# Designing a minibinder for a Brachyspira flavodoxin-like protein

A tryptophan, with its broad, flat indole ring, sits in one of the loops of a flavodoxin-like domain-containing protein from Brachyspira. That protein was the target for a helical minibinder of 92 residues.

Target sequence: MNKKIAIVVWSKTGNTRLMANALKEGIELQKCQADMFKAYNFDRNKAEEYSIIALGCPAMGAETLEDSEFLPMYNDIKSVLKNKRVFFFGSYSWGDGKWMRDWVEDAKNNNINLFREPIIAKEKPTDDILLKMKEVGADLSRD

Starting binder: SKEDEYKKLILDALRWLFKNRKKEAKKLYKELKKAKSEEEKNKIVEEFLSKFLLEFLKSQGKEKLYNELKEFVEKHIEKVIEKFLEYKPSGV

This is the structural model for those sequences.
């Protein structure tokens, strides 16, 4: 049975969106449906429509999730993620990935089962990172 | 690397500023957002350096790094402003 996959993305400079596009490409190569959402267009009711949700958010400020649109959305859907296949990704510029480590720890504390280790990109994602995103998209699509 | 340490300390100082000096952070944010000339931006960044970066470094027992960090910030001023403005205060 083909599943639909939600990709929910917040992106400032476009680097996280490039990662999301590569993920979508990998999903579509497996002939599965990838539905793209901006953070403000996704909520708990929408999350319940999907068994597979990928979430993309860059490191903001001194290494936090974006807090005007993405974080409220994440907090709204968090309680329904524990029975779903979930994947995290994002880009950063300065820093060392702290926002993603904190985000993973929060997911762990909320019993969210991450399908794979998050993929992060320093600045513009390299072709290697985009290939890894595409591979995860394909893997997310498989049973 | 040494530059990675400087970047981390600057990000920590920004986090500290927006958590512990909220009114001052909001004022600087608004001023940076309105700044149109390099001279205006330099003045605002100098206030950040001399008042808040220094205070933060003292609180961490790292005051001796101030001159090195000041030079690093001045060399990378546009990126520092970018990271600063990513910390949008509530109500702005």
């Amino acid at each position: 049975m083909n599943k639909k996959i939600a990709i929910v993305v917040w992106s400032k400079t476009g680097n996280t969106r490039l990662m999301a596009n590569a993920l979508k490409e990998g999903i579509e190569l497996q002939k599965c449906q990838a539905d793209m959402f901006k953070a403000y267009n996704f909520d708990r009711n929408k999350a319940e429509e999907y068994s597979i949700i990928a979430l993309g958010c860059p490191a903001m400020g001194a290494e936090t999730l974006e807090d005007s649109e993405f974080l409220p959305m994440y907090n709204d859907i968090k309680s329904v993620l524990k029975n779903k296949r979930v994947f995290f990704f994002g880009s950063y510029s300065w820093g060392d990935g702290k926002w993603m480590r904190d985000w993973v720890e929060d997911a762990k504390n909320n019993n969210i089962n991450l399908f794979r280790e998050p993929i992060i990109a320093k600045e513009k994602p390299t072709d290697d990172i985009l290939l890894k995103m595409k591979e995860v998209g394909a893997d997310l699509s498989r049973d | 690397s040494k530059e990675d340490e400087y970047k981390k300390l600057i990000l920590d100082a920004l986090r500290w500023l927006f958590k512990n000096r909220k009114k001052e952070a909001k004022k600087l944010y608004k001023e940076l957002k309105k700044a149109k000339s390099e001279e205006e931006k330099n003045k605002i960044v100098e206030e950040f350096l001399s008042k808040f970066l220094l205070e933060f470094l003292k609180s961490q027992g790292k005051e001796k790094l101030y001159n090195e960090l000041k030079e690093f910030v001045e060399k990378h001023i546009e990126k520092v402003i970018e990271k600063f403005l990513e910390y949008k205060p509530s109500g702005v």

A script chose the substitutions and applied them to the parent, meaning the best design so far. All structures and binding effects here were computed, and would need confirming by experiment.

## The binder's helices

With K51->E, predicted affinity came out about even with the starting design. The start had no reliably modelled position on the target, and in the variant, E51 on binder helix 3 made no lasting contact. The charge reversal was not kept.

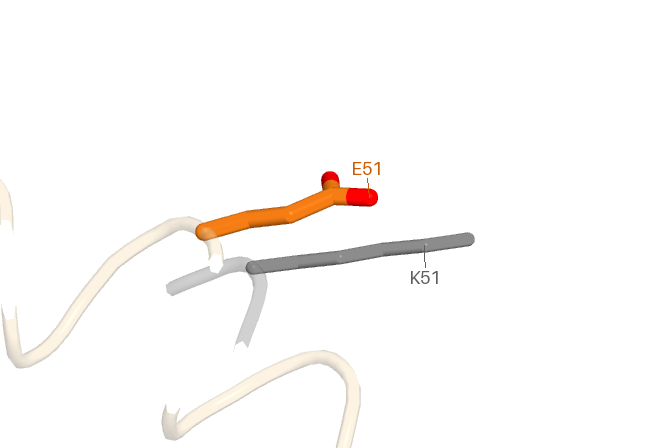
K51->E, with the old side chain gray and the new one orange; target residues, blue in these close-ups, are too distant to appear. Dashes in these pictures mark polar contacts in a single prediction; the text counts only contacts that most of the models share.

The next design combined F72->L, K79->N and E86->Q, and was predicted to bind more loosely than the parent. Together they removed an aromatic ring and two charges from binder helix 4. Neither design docked convincingly, so contacts could not explain the decline.

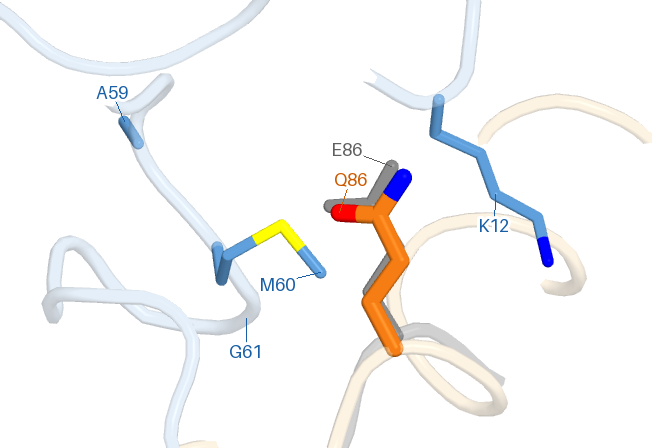
E86->Q, with target residues K12, A59, M60 and G61.

Computed binding by the K7->R variant trailed that of the parent. Arginine preserved the positive charge on binder helix 1 while adding a broader tip, but with no dependable pose on either side of the change, the reason stayed unclear.

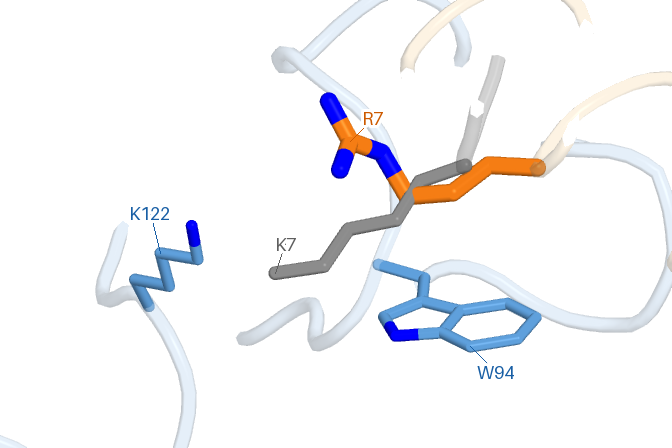
K7->R, with target residues W94 and K122.

The A13->I variant was predicted to bind far more strongly, and became the parent. The binder now had a well-defined place on the target, although I13 itself made no steady contact there. The benefit was presumably indirect: a larger hydrophobic side chain may have improved the packing of helix 1 within the binder, steadying the neighbors that faced the target.

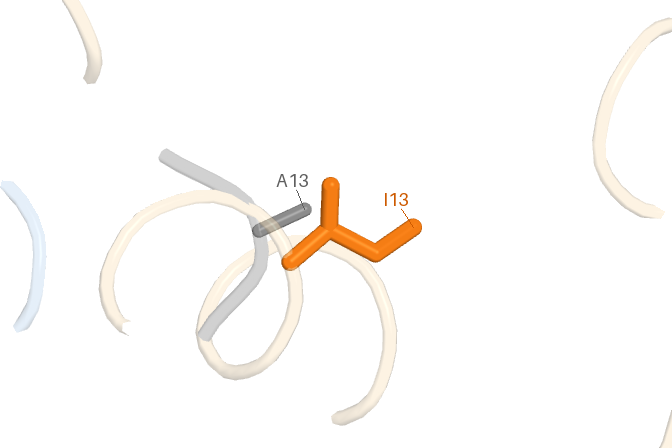
A13->I, with no target residue near enough to show.

## Facing the target's W94 and A62 loops

Here K8->N raised predicted binding. The binder's K8 had rested against target D96 and formed a salt bridge with it, whereas the shorter, neutral asparagine only grazed target G95. Further along helix 1, binder R15 gained packing against target A62. Giving up the salt bridge may have let the helix settle more favorably, and N8 was carried forward with I13.

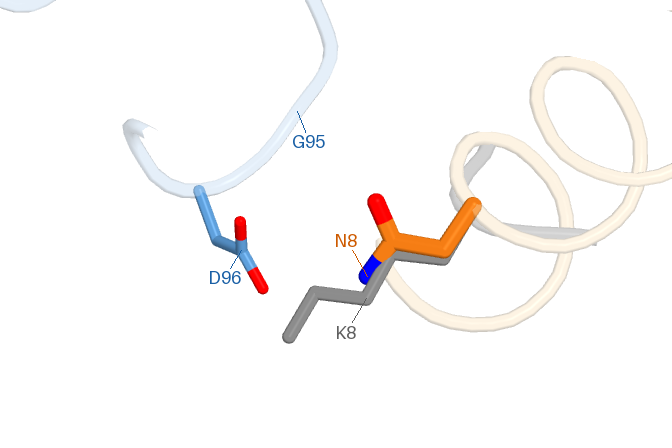
K8->N, with target residues G95 and D96.

Together, K7->I, I10->W and F72->W left a much weaker binder in the prediction. All three original side chains had lain against target W94, and the variant no longer docked reliably. Two added indoles could have crowded the space around the target's own, though this design could not separate the three effects.

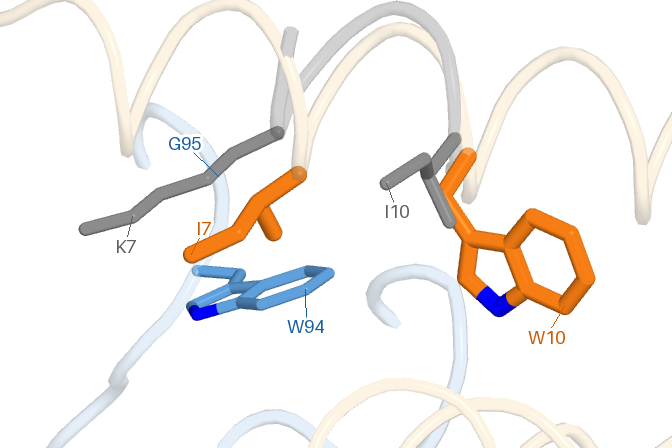
K7->I and I10->W, overlaid on the parent's pose, with target W94 and G95.

The expected affinity of the design carrying R15->E, F72->H and K83->R came out far behind the parent's. Binder R15 had hydrogen-bonded to the backbone of target A62, formed a salt bridge with E63, and leaned on A62 and the like-charged K98. Binder F72 had touched target W94, while binder K83 had packed against target G61 and W94 and hydrogen-bonded to S93. No clear pose survived. Repulsion between the new glutamate and target E63 was one plausible cause among several.

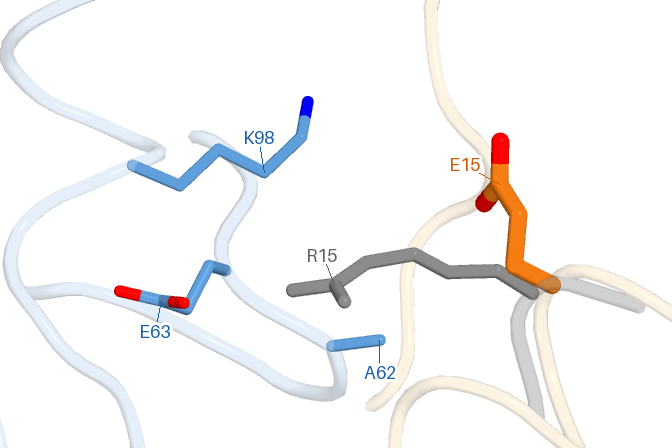
R15->E, overlaid on the parent's pose, with target A62, E63 and K98.

For E78->D, modelled binding was hard to distinguish from the parent's. Neither acid at this helix 4 position engaged the target steadily, so shortening the side chain probably disturbed little. The parent stayed.

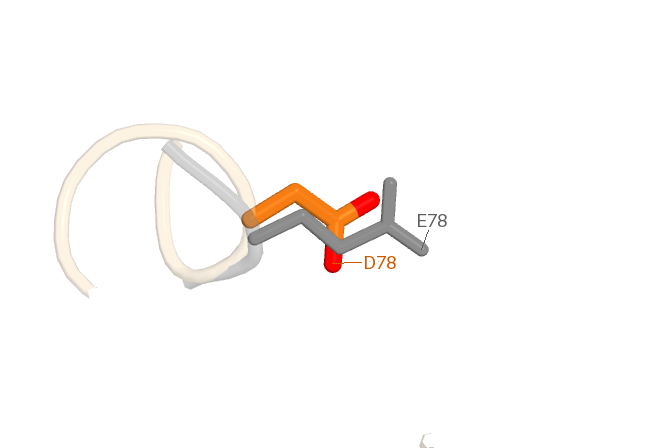
E78->D, with no target residue near enough to show.

Predicted binding by the R15->Y variant trailed the parent's by a wide margin. This single substitution was enough to lose the defined pose. Tyrosine can pack and donate a hydrogen bond, but it lacks arginine's charge and flexibility, which seemed to suit reaching target E63 and the A62 backbone at once.

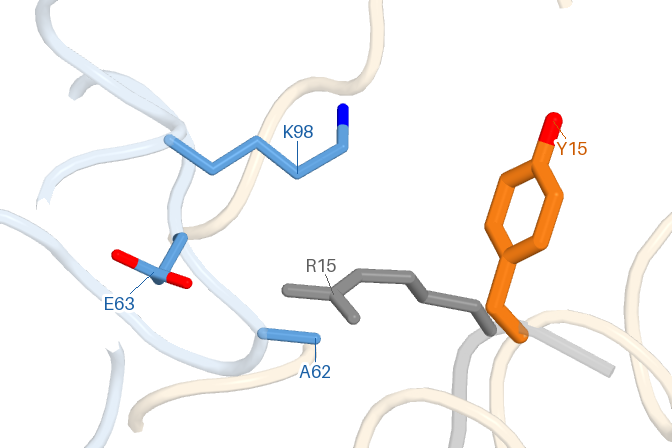
R15->Y, overlaid on the parent's pose, with target A62, E63 and K98.

## The scaffold and the binder's tail

A design with K51->E, E71->P and G91->L was expected to bind more strongly, and all three entered the parent. These binder positions, in helix 3, helix 4 and the tail loop respectively, had no persistent target contact before or after, so the contacts left the gain unexplained. K51->E alone had made little difference to the starting design, but that was a different background, and no single substitution could take the credit.

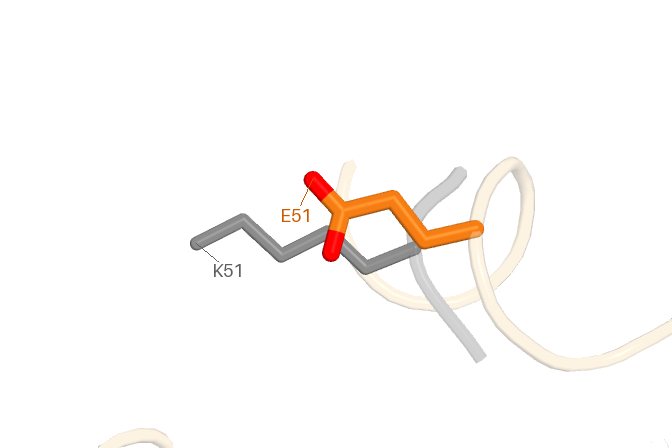
K51->E, with no target residue near enough to show.

Here N8->K, E86->D and Y87->F lowered computed binding sharply. Binder K8 recovered its salt bridge with target D96. On helix 4, D86 retained the glutamate's salt bridge to target K12, its packing on M60 and its hydrogen bond to the G61 backbone. In the tail, F87 still lay against target G61 and A62 but, lacking tyrosine's hydroxyl, no longer touched T64. Binder K88 also lost its salt bridge to target D67. Two conservative changes may have shifted the tail, although the lysine at position 8 had already looked less favorable than asparagine.

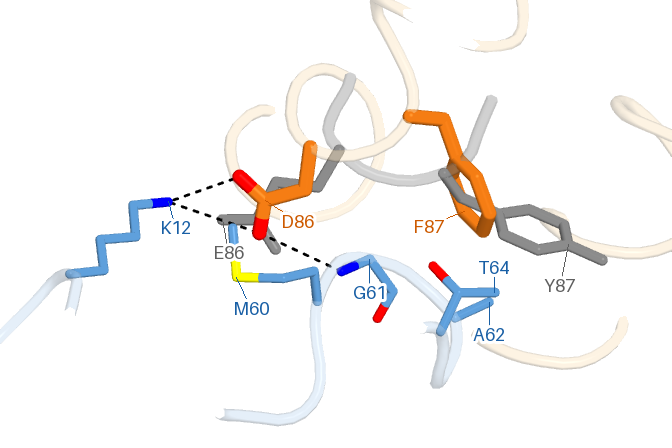
E86->D and Y87->F, with target K12, M60, G61, A62 and T64.

K88->M left an about equally good binder in the prediction, and was not kept. The uncharged methionine gave up the tail's salt bridge with target D67 and found no stable replacement contact. That ion pair therefore appeared dispensable, as salt bridges exposed to water often are.

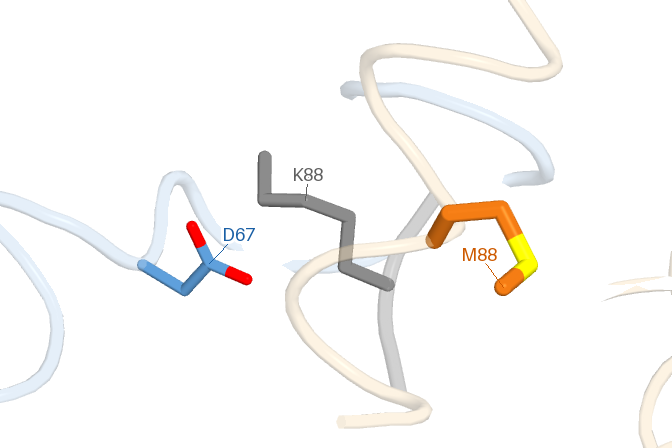
K88->M, with target residue D67.

## Around target W94 and D67

The modelled affinity of the K79->I variant came out roughly level with the parent's. Isoleucine on binder helix 4 rested against target W94 as lysine had, suggesting that lysine's hydrocarbon stem mattered more than its charge. Binder L14 also picked up a contact with target A62, but the parent was retained.

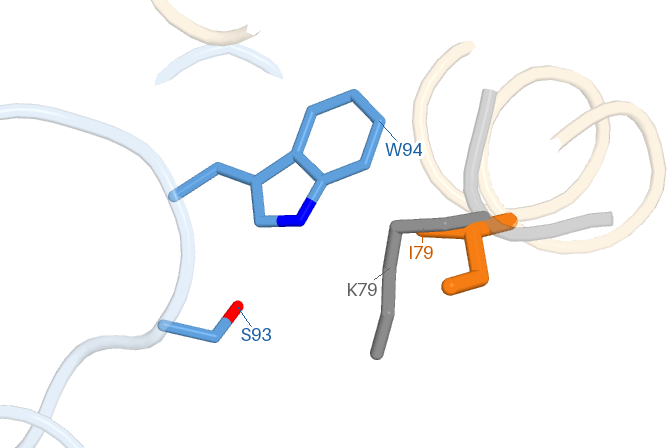
K79->I, with target residues S93 and W94.

For K88->N, the prediction was looser binding than the parent's. Asparagine only brushed target D67, and binder K83 lost its packing against target W94. Since methionine had dropped the D67 salt bridge without evident cost, the disturbance at K83, or the loss of a long side chain at position 88, seemed the likelier explanation.

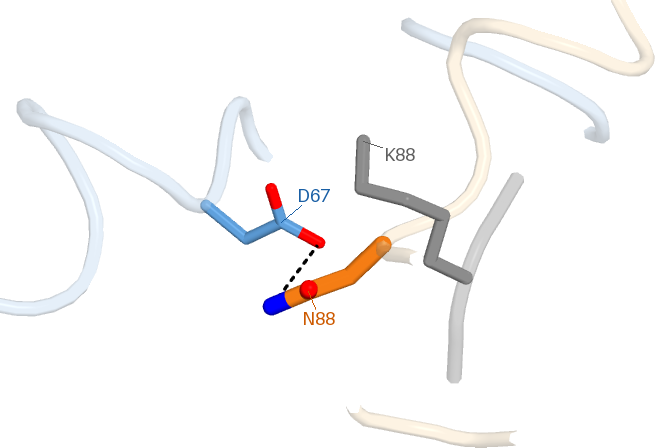
K88->N, with target residue D67.

Computed binding by the I10->W variant fell short of the parent's. The new tryptophan on helix 1 still met target W94, and binder L14 and F72 gained contacts with target A62 and W94 respectively. Those additions did not explain the decline; perhaps the bulky ring fitted only with some strain.

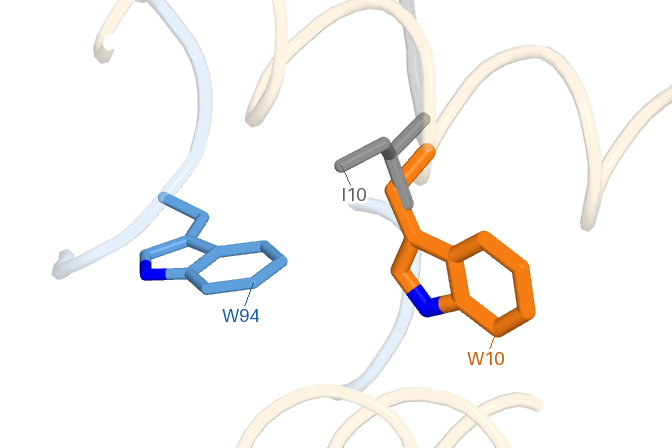
I10->W, with target residue W94.

The K79->F variant was predicted to bind far less strongly. Where lysine had lain against target W94, phenylalanine left the binder without a trustworthy pose. Isoleucine had been tolerated here, so the lost charge was an unlikely culprit. More probably, the position had room for an aliphatic chain but not a wide, rigid ring.

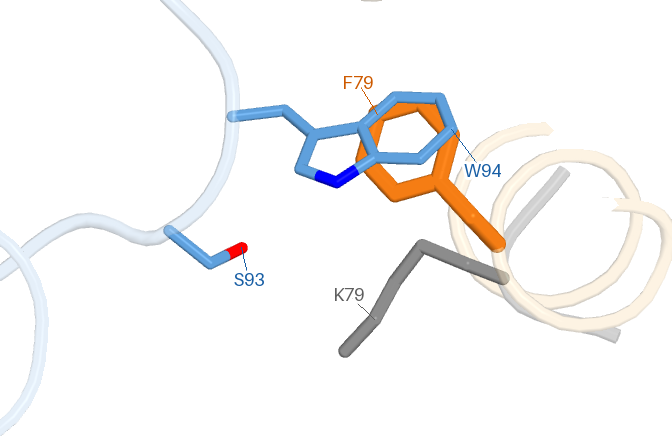
K79->F, overlaid on the parent's pose, with target S93 and W94.

## Along binder helix 1

Here E5->K, N8->K and I13->A lowered predicted binding. Binder positions 5 and 13 made no sustained target contact in either form, while K8 replaced asparagine's light touch on target G95 and D96 with packing and a D96 salt bridge. Undoing two earlier gains plausibly caused the loss, though their shares could not be separated from that of E5->K. The variant still docked, so I13 was not essential for a pose in this background.

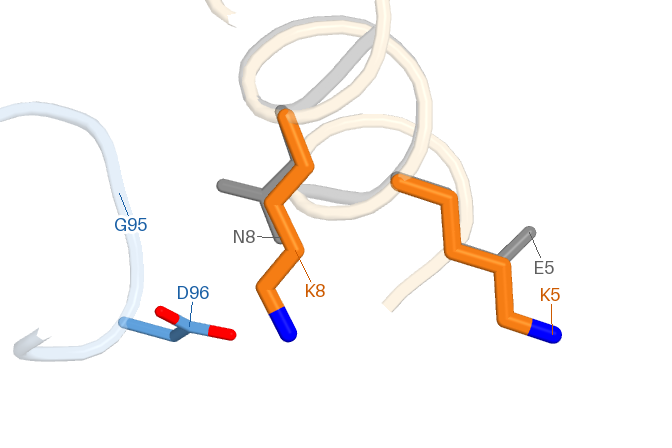
N8->K and E5->K, with target residues G95 and D96.

K7->Y left the binder much weaker by computed estimate. Binder K7 had lain along target W94, and with tyrosine no dependable pose emerged. Arginine had also fared worse here in the starting design, which suggested that lysine's slender shape mattered and that positive charge alone was not enough.

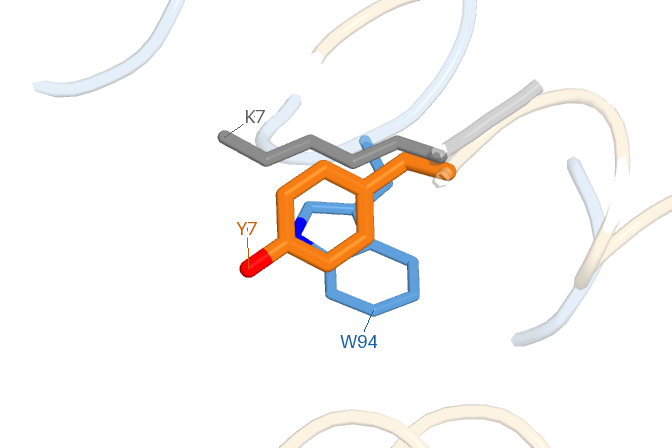
K7->Y, overlaid on the parent's pose, with target W94.

## The whole interface

The best design overall carried K8->N, A13->I, K51->E, E71->P and G91->L. It was predicted to bind far better than the start, with a confidently modelled interface.

Final binder: SKEDEYKNLILDILRWLFKNRKKEAKKLYKELKKAKSEEEKNKIVEEFLSEFLLEFLKSQGKEKLYNELKPFVEKHIEKVIEKFLEYKPSLV

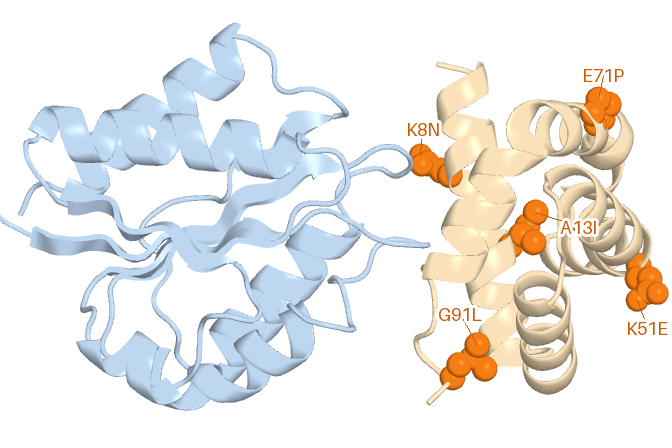
The final complex, with the target pale blue, the binder pale orange and the side chains that differ from the start as orange spheres.

The predictions favored a binder that surrounded target W94 with mostly aliphatic surfaces: K7, I10 and L11 from helix 1, and K79, V80 and K83, joined by H76, from helix 4. Lysine or isoleucine served at position 79. Along the target loop from M60 to T64, they favored an arginine at binder position 15, reaching both the A62 backbone and E63. Binder E86 and Y87 also held this loop, and K83 hydrogen-bonded to target S93, though none of these three was changed alone.

Salt bridges completed the interface, with binder D4 meeting target K122, and binder E82 and E86 meeting target K12. Other ion pairs counted for less: methionine could replace binder K88, and a small, neutral N8 outperformed a lysine paired with target D96. Away from the contacts, the predictions favored isoleucine over alanine at binder position 13. They argued against aromatic replacements at binder positions 7, 10, 15 and 79, and against asparagine at 88. Above all, they favored leaving the target's tryptophan room among compact or flexible side chains.